# Side-chain changes in a nanobody against a clostridial toxin-antitoxin protein

The surface this nanobody covers is a patch of beta strands, bordered by a helix and by loops, one of which is distinctly acidic. It belongs to the cytotoxic translational repressor of a toxin-antitoxin stability system from Clostridia, and the sequence used may be one domain of that protein.

Target sequence: MTRRFRSTRKFDKQFKQLTSKTFKQAQKTIEIFMSDPTHPSLRYKKIQGTDNFYEISVNMSIRIIIEITIEASDQINTLYIIGTHDDVFPPK

Starting nanobody: QLQLVESGGGLVQAGGSMRLSCAASRNIDDYQMGWHRQAPGKQRELVAKILDNIIYYADSVKGRFTISRDNTKNTVYLQMNSLKVEDTAVYYCAARDFLTNERYWGQGTQVTVSS

The predicted pose of the binder on its target:
């Protein structure tokens, strides 16, 4: 099975809007994900409530959302969105 | 700066349906949009949220509620089917800037489900 990588237009726009520090961290995170998706720093996990969306961690607050699809024998990893971690706890 | 206005609430019998709308004052492409609700004496809880094609539902509403968005109208919807008395609450539209985590809330719309 071959892992292939793509990005969305939204991801590319968001990636360009990152601060310089976060941009470098995201580049490193993407490089790690492409070479070793099991690397513990990624905290790679499926997003609860979805069929095929996953997240990896750039830093404490920033996540990359990945869509995984299968085309023939290839696993397509789409860098879907990058942004802040969603804290869903409602205000009191 | 983002203003959100909910509409579509009211009184409905149990088993009925209702559609809520949330009109945003500007483009919502870069926001995670959502619906929360607060019943009397309870904490506000997440009902559903949508970011592009990524959708989440609370377990209590799965299969009965559908969130959707129309970016050309800067509007988010909540279709509520098979309503129960326990769905009675004030429903709030919410937006979260996905990059900065800044949050915005509407004023809420009352939904009352009678038995």
């Amino acid at each position: 099975m071959t892992r292939r990588f793509r990005s969305t237009r939204k991801f590319d726009k968001q990636f360009k809007q990152l601060t310089s520090k976060t941009f470098k961290q995201a580049q490193k995170t993407i490089e790690i994900f492409m070479s070793d998706p099991t690397h513990p720093s990624l905290r790679y996990k499926k997003i609860q409530g979805t069929d095929n969306f996953y997240e990896i961690s750039v830093n404490m607050s920033i996540r990359i959302i990945i869509e995984i699809t299968i085309e023939a024998s290839d696993q397509i990893n789409t860098l879907y969105i990058i942004g802040t971690h969603d804290d869903v706890f409602p205000p009191k | 700066q983002l203003q959100l206005v909910e509409s579509g609430g009211g009184l409905v019998q149990a088993g009925g349906s209702m559609r809520l709308s949330c009109a945003a004052s500007r483009n919502i492409d870069d926001y995670q949009m959502g619906w929360h609700r607060q019943a009397p004496g309870k904490q506000r809880e997440l009902v559903a949220k949508i970011l592009d094609n990524i959708i989440y539902y609370a377990d209590s509403v799965k299969g009965r509620f559908t969130i959707s968005r129309d970016n050309t109208k800067n509007t988010v919807y909540l279709q509520m089917n098979s309503l129960k008395v326990e769905d009675t609450a004030v429903y709030y539209c919410a937006a979260r800037d996905f990059l900065t985590n800044e949050r915005y809330w509407g004023q809420g719309t009352q939904v009352t489900v009678s038995s």

All structures and binding outcomes here are computed predictions, with no measured affinities behind them. Numbering runs sequentially along each chain and follows no antibody scheme. Each trial makes one change to the baseline, meaning the best design so far, which is initially the starting nanobody.

## Trial 1: D30->E

D30->E in CDR1 is predicted to be neutral. The aspartate forms a salt bridge with target K13, and glutamate does the same, so either acid appears able to reach the lysine. Binder W105, in the framework, loses its contact with target P91 at no evident cost. The baseline keeps D30.

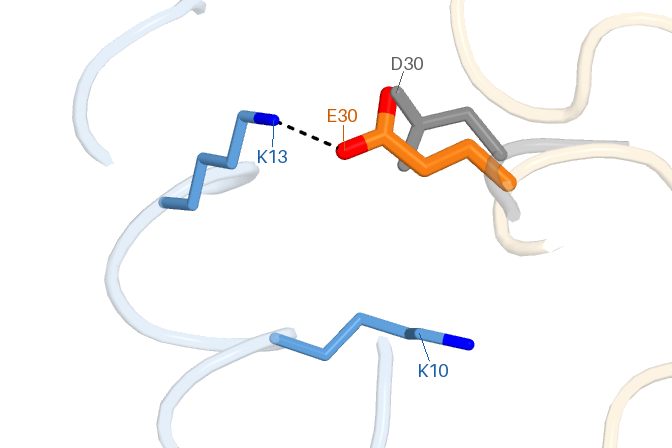
D30->E near target K10 and K13, with the old side chain in gray, the new one in orange and target residues in blue. In every panel, a dashed line is a polar contact in that particular model; the description keeps to bonds found in a majority of the models.

## Trial 2: D52->I

In CDR2, D52->I is predicted to impair binding severely. The aspartate rests against target Y80 and hydrogen-bonds to it, whereas the isoleucine variant cannot be placed reliably on the target. A branched hydrocarbon side chain offers neither charge nor a hydrogen bond, which may explain the loss. D52 is retained.

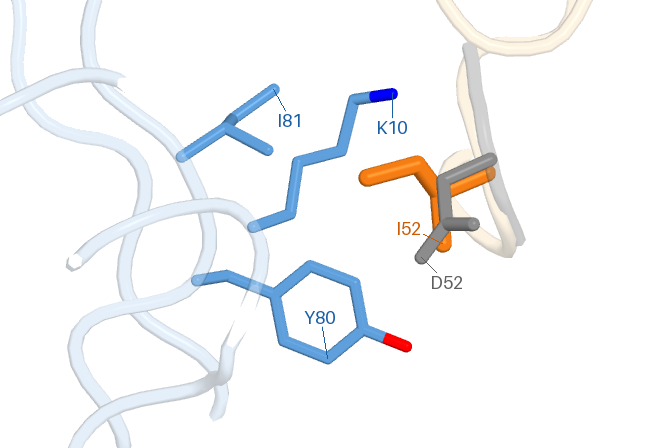
D52->I beside target K10, Y80 and I81.

## Trial 3: I55->V

The CDR2 change I55->V is predicted to be tolerated, with no gain. Isoleucine only grazes target loop residues G49 and T50, as does valine. Removing one carbon from such a peripheral side chain probably alters little, and the baseline stays as it is.

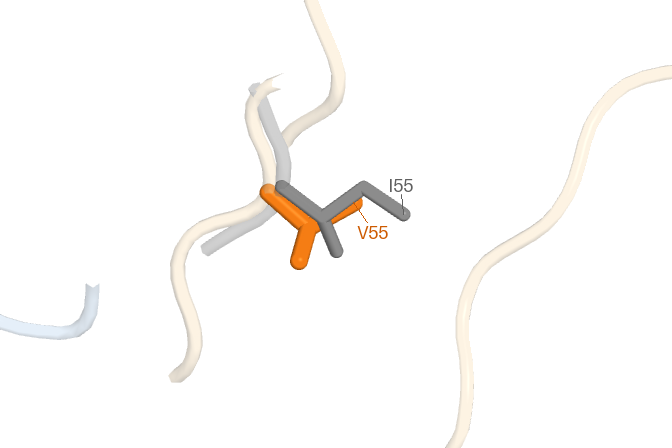
I55->V, with no target residue close enough to be drawn.

## Trial 4: R103->T

R103->T in CDR3 is expected to reduce affinity sharply. The arginine forms a salt bridge with D86 in the target's acidic loop, and with threonine no convincing complex emerges. Short and uncharged, threonine presumably cannot replace that pairing. R103 stays.

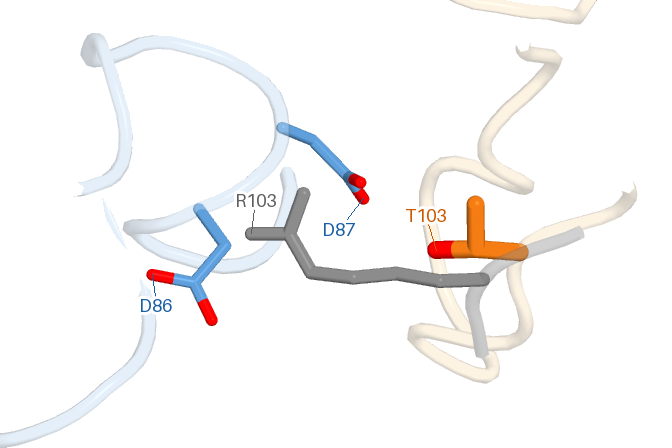
R103->T next to target D86 and D87.

## Trial 5: R96->L

Also in CDR3, R96->L is predicted to be highly damaging. R96 hydrogen-bonds to both the backbone and side chain of target T84, and lies against target D86 in a salt bridge. The leucine variant has no dependable binding mode, likely because its side chain can supply none of those polar interactions. The change is dropped.

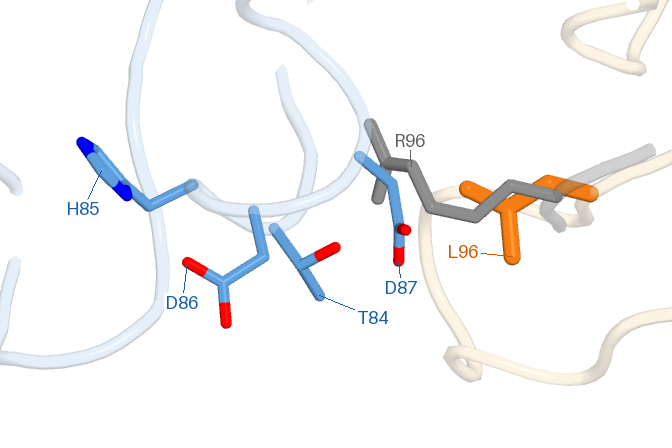
R96->L with target T84, H85, D86 and D87.

## Trial 6: R96->Y

R96->Y is predicted to be strongly deleterious. Arginine's network with target T84 and D86 gives way to a complex too uncertain to interpret. Tyrosine is large and can donate a hydrogen bond, so those properties alone seem insufficient without the flexible, positively charged side chain. The baseline keeps R96.

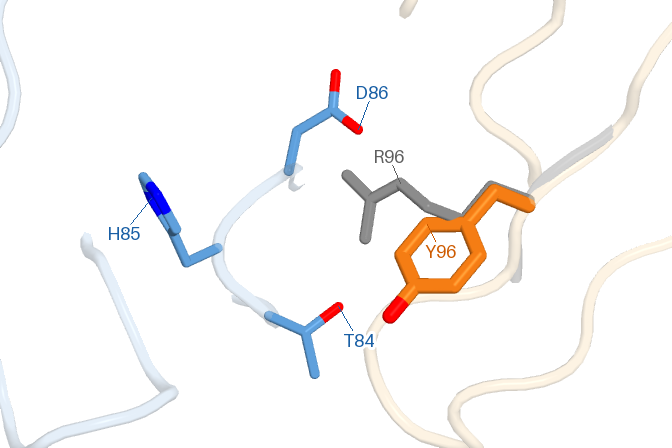
R96->Y laid onto the earlier design's pose, near target T84, H85 and D86.

## Trial 7: Y56->R

Y56->R in CDR2 is predicted to impair binding greatly. The tyrosine makes only glancing contact with target Q48, yet the arginine variant finds no well-defined position on the target. So slight a contact does not explain so large an effect. Y56 remains.

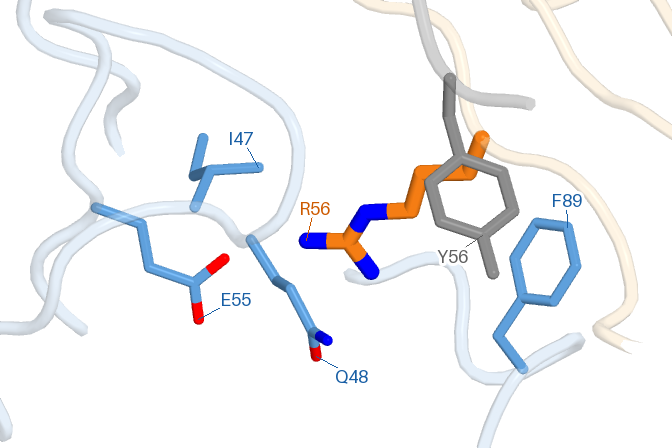
Y56->R among target I47, Q48, E55 and F89.

## Trial 8: F98->Y

The CDR3 change F98->Y is expected to leave affinity about the same. Both rings lie over target strand residues I81, I82 and G83, and both residues use their backbone to hydrogen-bond with the backbone and side chain of target T84. The extra hydroxyl seems to fit without adding anything, while binder W105 loses touch with target P91. F98 is kept.

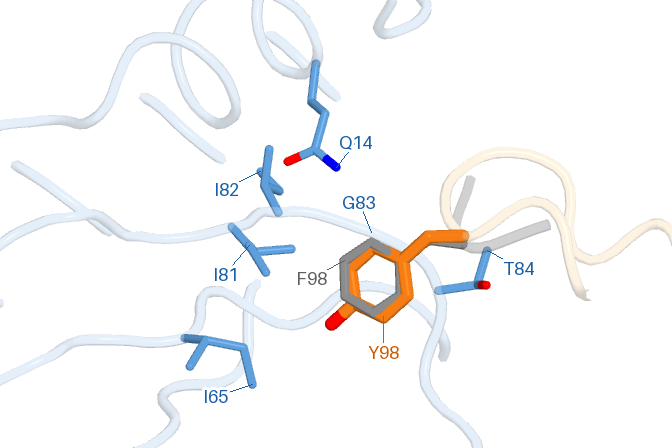
F98->Y with target Q14, I65 and I81 through T84.

## Trial 9: N101->Q

N101->Q in CDR3 is predicted to be severely damaging. Asparagine sits against target T84, while the glutamine variant yields no trustworthy arrangement of the two proteins. Since the amide is preserved, the added length may be hard to accommodate here. The baseline is unchanged.

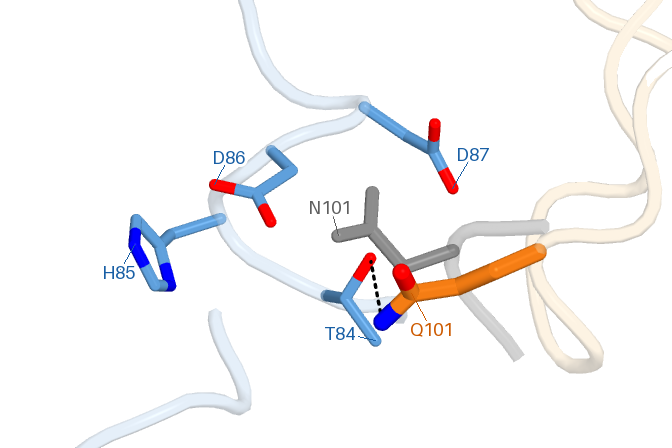
N101->Q beside target T84, H85, D86 and D87.

## Trial 10: F98->T

F98->T is expected to reduce affinity drastically. Phenylalanine covers target I81 through G83 and bonds to T84 through its backbone, but the threonine variant cannot be positioned with confidence. Given that tyrosine is tolerated, the likely loss is the broad aromatic surface, which may also steady those backbone bonds. F98 stays.

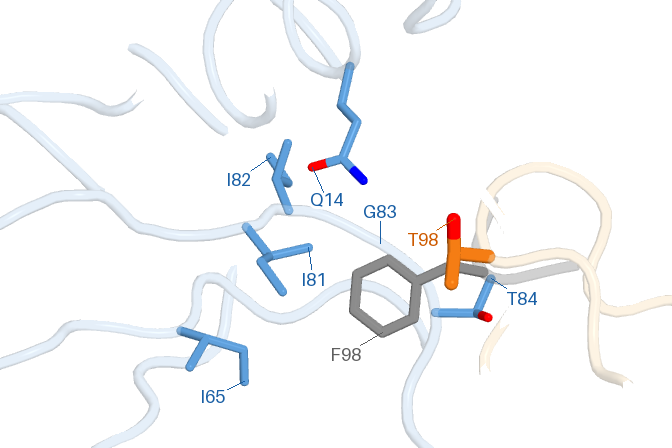
F98->T laid onto the earlier design's pose, with target Q14, I65 and I81 through T84.

## Trial 11: N53->R

In CDR2, N53->R is predicted to improve binding. Asparagine hydrogen-bonds to target Y80, whereas arginine lies against target F53 and forms a salt bridge with target E67. A long side chain with a positive tip plausibly suits this strand surface, which offers both an aromatic ring and an acid. Although binder W105 loses its contact with target P91, R53 enters the baseline.

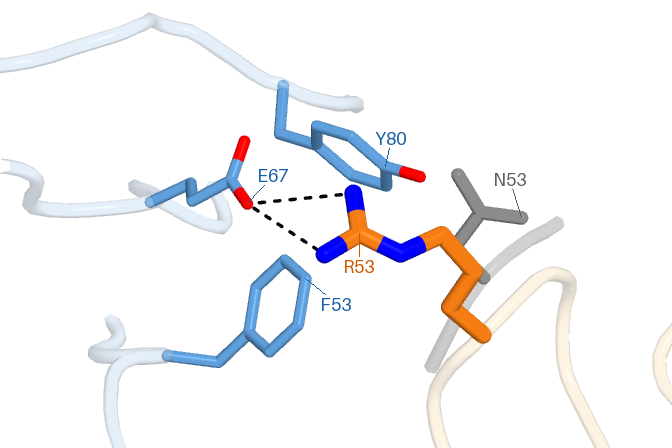
N53->R with target F53, E67 and Y80.

## Trial 12: Y56->I

Against the baseline carrying R53, Y56->I is predicted to be neutral. Here the tyrosine has no consistent target contact, while isoleucine touches target P90. That extra contact brings no clear benefit, though the result suggests the ring is dispensable. Y56 is retained.

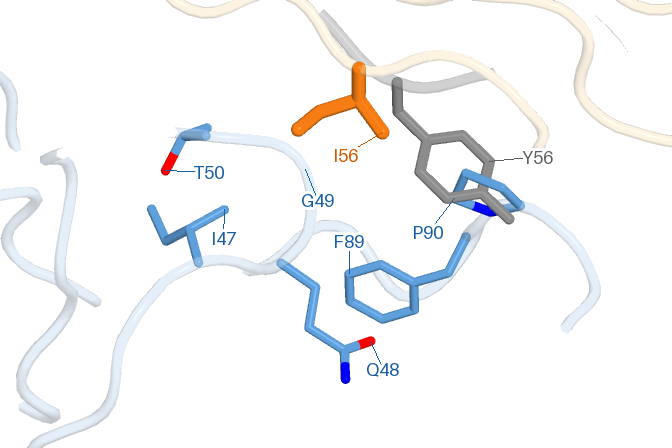
Y56->I near target I47 through T50, F89 and P90.

## Trial 13: N101->A

N101->A is predicted to be deleterious. Alanine still meets target T84, as asparagine does, but binder R53 loses its packing against target F53. Together with the larger penalty for glutamine, this suggests that asparagine fits better than either a shorter or a longer side chain. The change is not kept.

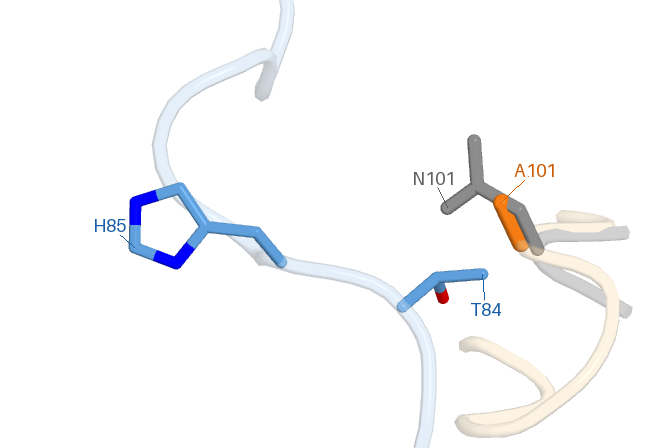
N101->A next to target T84 and H85.

## Trial 14: R96->N

R96->N is predicted to impair binding heavily. Arginine bonds to target T84 and pairs with D86, and with asparagine the bound arrangement becomes unreliable. Hydrophobic, aromatic and small polar replacements all fare badly, pointing to a need for reach and positive charge together. R96 remains.

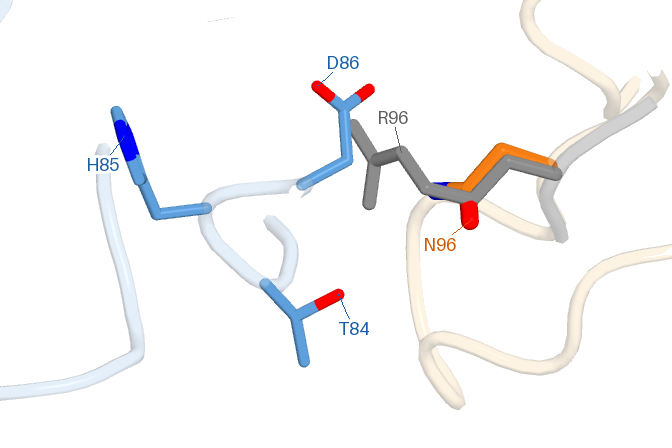
R96->N with target T84, H85 and D86.

## Trial 15: D52->E

D52->E is expected to enhance affinity. Glutamate gives up aspartate's hydrogen bond to target Y80 but still rests on that residue, and adds packing and a salt bridge with K10 on the target's helix. Binder R53 also gains a backbone hydrogen bond to target Y80. The extra methylene probably brings the acid within reach of the lysine, a pairing unavailable to isoleucine. E52 joins R53 in the baseline.

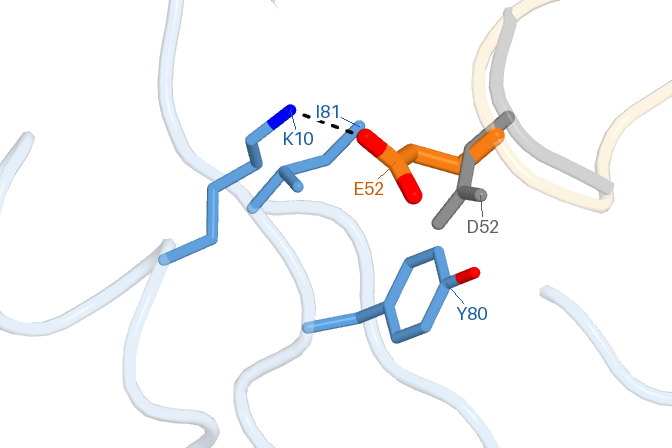
D52->E beside target K10, Y80 and I81.

## Trial 16: Y56->F

Y56->F is predicted to be tolerated, without advantage. Tyrosine just brushes target Q48 in this baseline, and phenylalanine has no stable partner. Elsewhere, binder Q32 picks up a hydrogen bond to target D86. Position 56 seems to accept various bulky, uncharged side chains, so arginine's charge may have been its problem. The baseline keeps Y56.

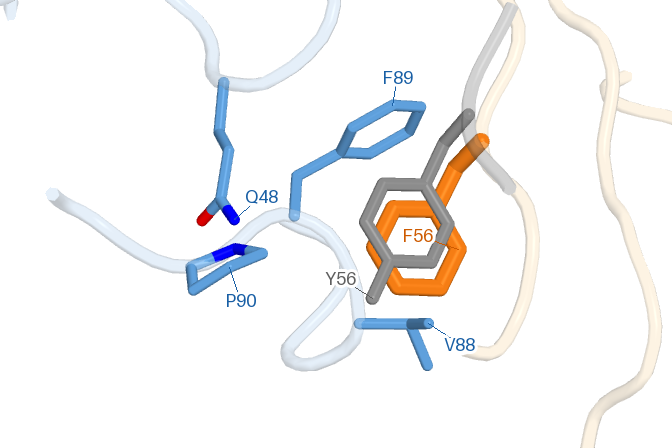
Y56->F near target Q48, V88, F89 and P90.

## Trial 17: L99->Q

The CDR3 change L99->Q is predicted to be beneficial. In this baseline, leucine only skims target Q17, L18, I82 and T84. Glutamine hydrogen-bonds to the backbone of target I82, and binder E52 gains packing against target I81. A directed bond to the strand appears to be worth more than loose hydrophobic contact, and Q99 is carried forward.

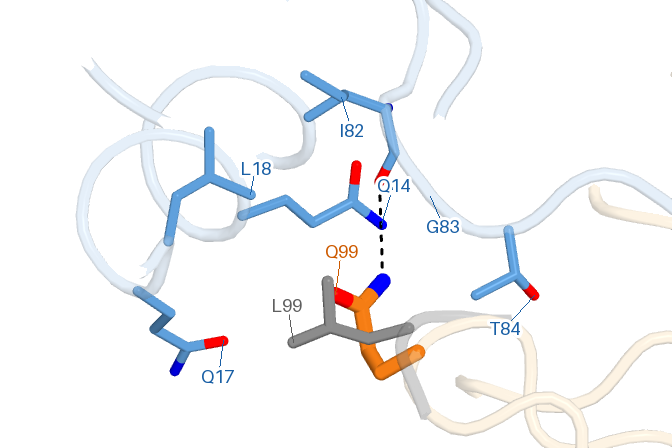
L99->Q with target Q14, Q17, L18 and I82 through T84.

## Trial 18: Q32->I

In CDR1, Q32->I is predicted to be very damaging. Glutamine lies against target D86, while the isoleucine variant has no credible placement on the target. Putting a branched, nonpolar side chain beside that carboxylate may disturb the polar cluster around it. Q32 stays.

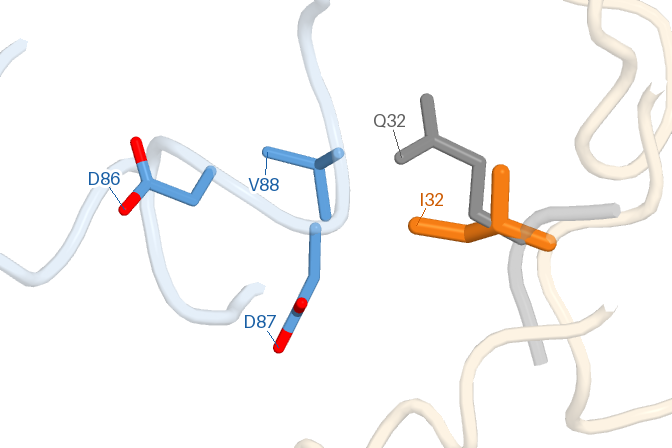
Q32->I beside target D86, D87 and V88.

## The resulting design: D52->E + N53->R + L99->Q

The best design overall carries D52->E + N53->R + L99->Q. This combination is predicted to improve binding greatly over the start, although confidence in the modelled interface is only moderate.

Final nanobody: QLQLVESGGGLVQAGGSMRLSCAASRNIDDYQMGWHRQAPGKQRELVAKILERIIYYADSVKGRFTISRDNTKNTVYLQMNSLKVEDTAVYYCAARDFQTNERYWGQGTQVTVSS

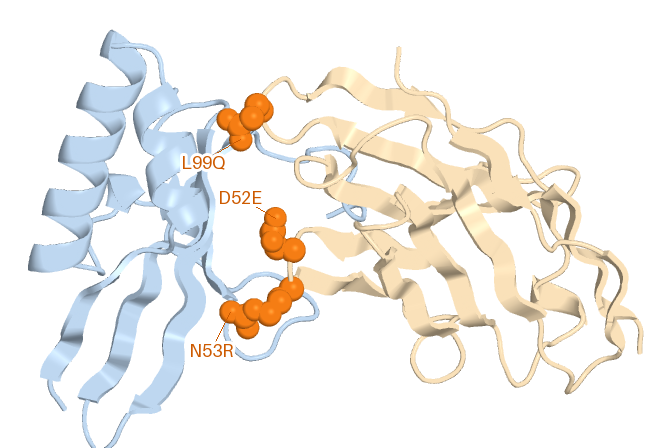
The whole final complex, with the target in pale blue, the binder in pale orange and side chains that differ from the start as orange spheres.

## What this target wants from a binder

The predictions favor positive and polar side chains around target D86. Binder R96 and R103 form salt bridges with it, R96 also bonds to target T84, and binder Q32 sits alongside. Every replacement tried at these positions is predicted to be highly damaging. Binder K49 pairs with D86 too, but is untested.

Along the target strand from I81 to T84, the models prefer an aromatic ring at binder position 98, either F or Y, a glutamine at 99 that can bond to the backbone, and asparagine at 101. In CDR2 they favor long, charged side chains: E52 for target K10, and R53 for target E67 and F53. Binder L51 and I54 add hydrophobic packing nearby, though no trial probes them.

Conservative changes at binder positions 30 and 55 are predicted to be neutral, as are I and F at 56. The predictions argue against removing the arginines at 96 and 103, putting isoleucine at polar positions 32 or 52, losing the ring at 98, resizing N101, or introducing arginine at 56.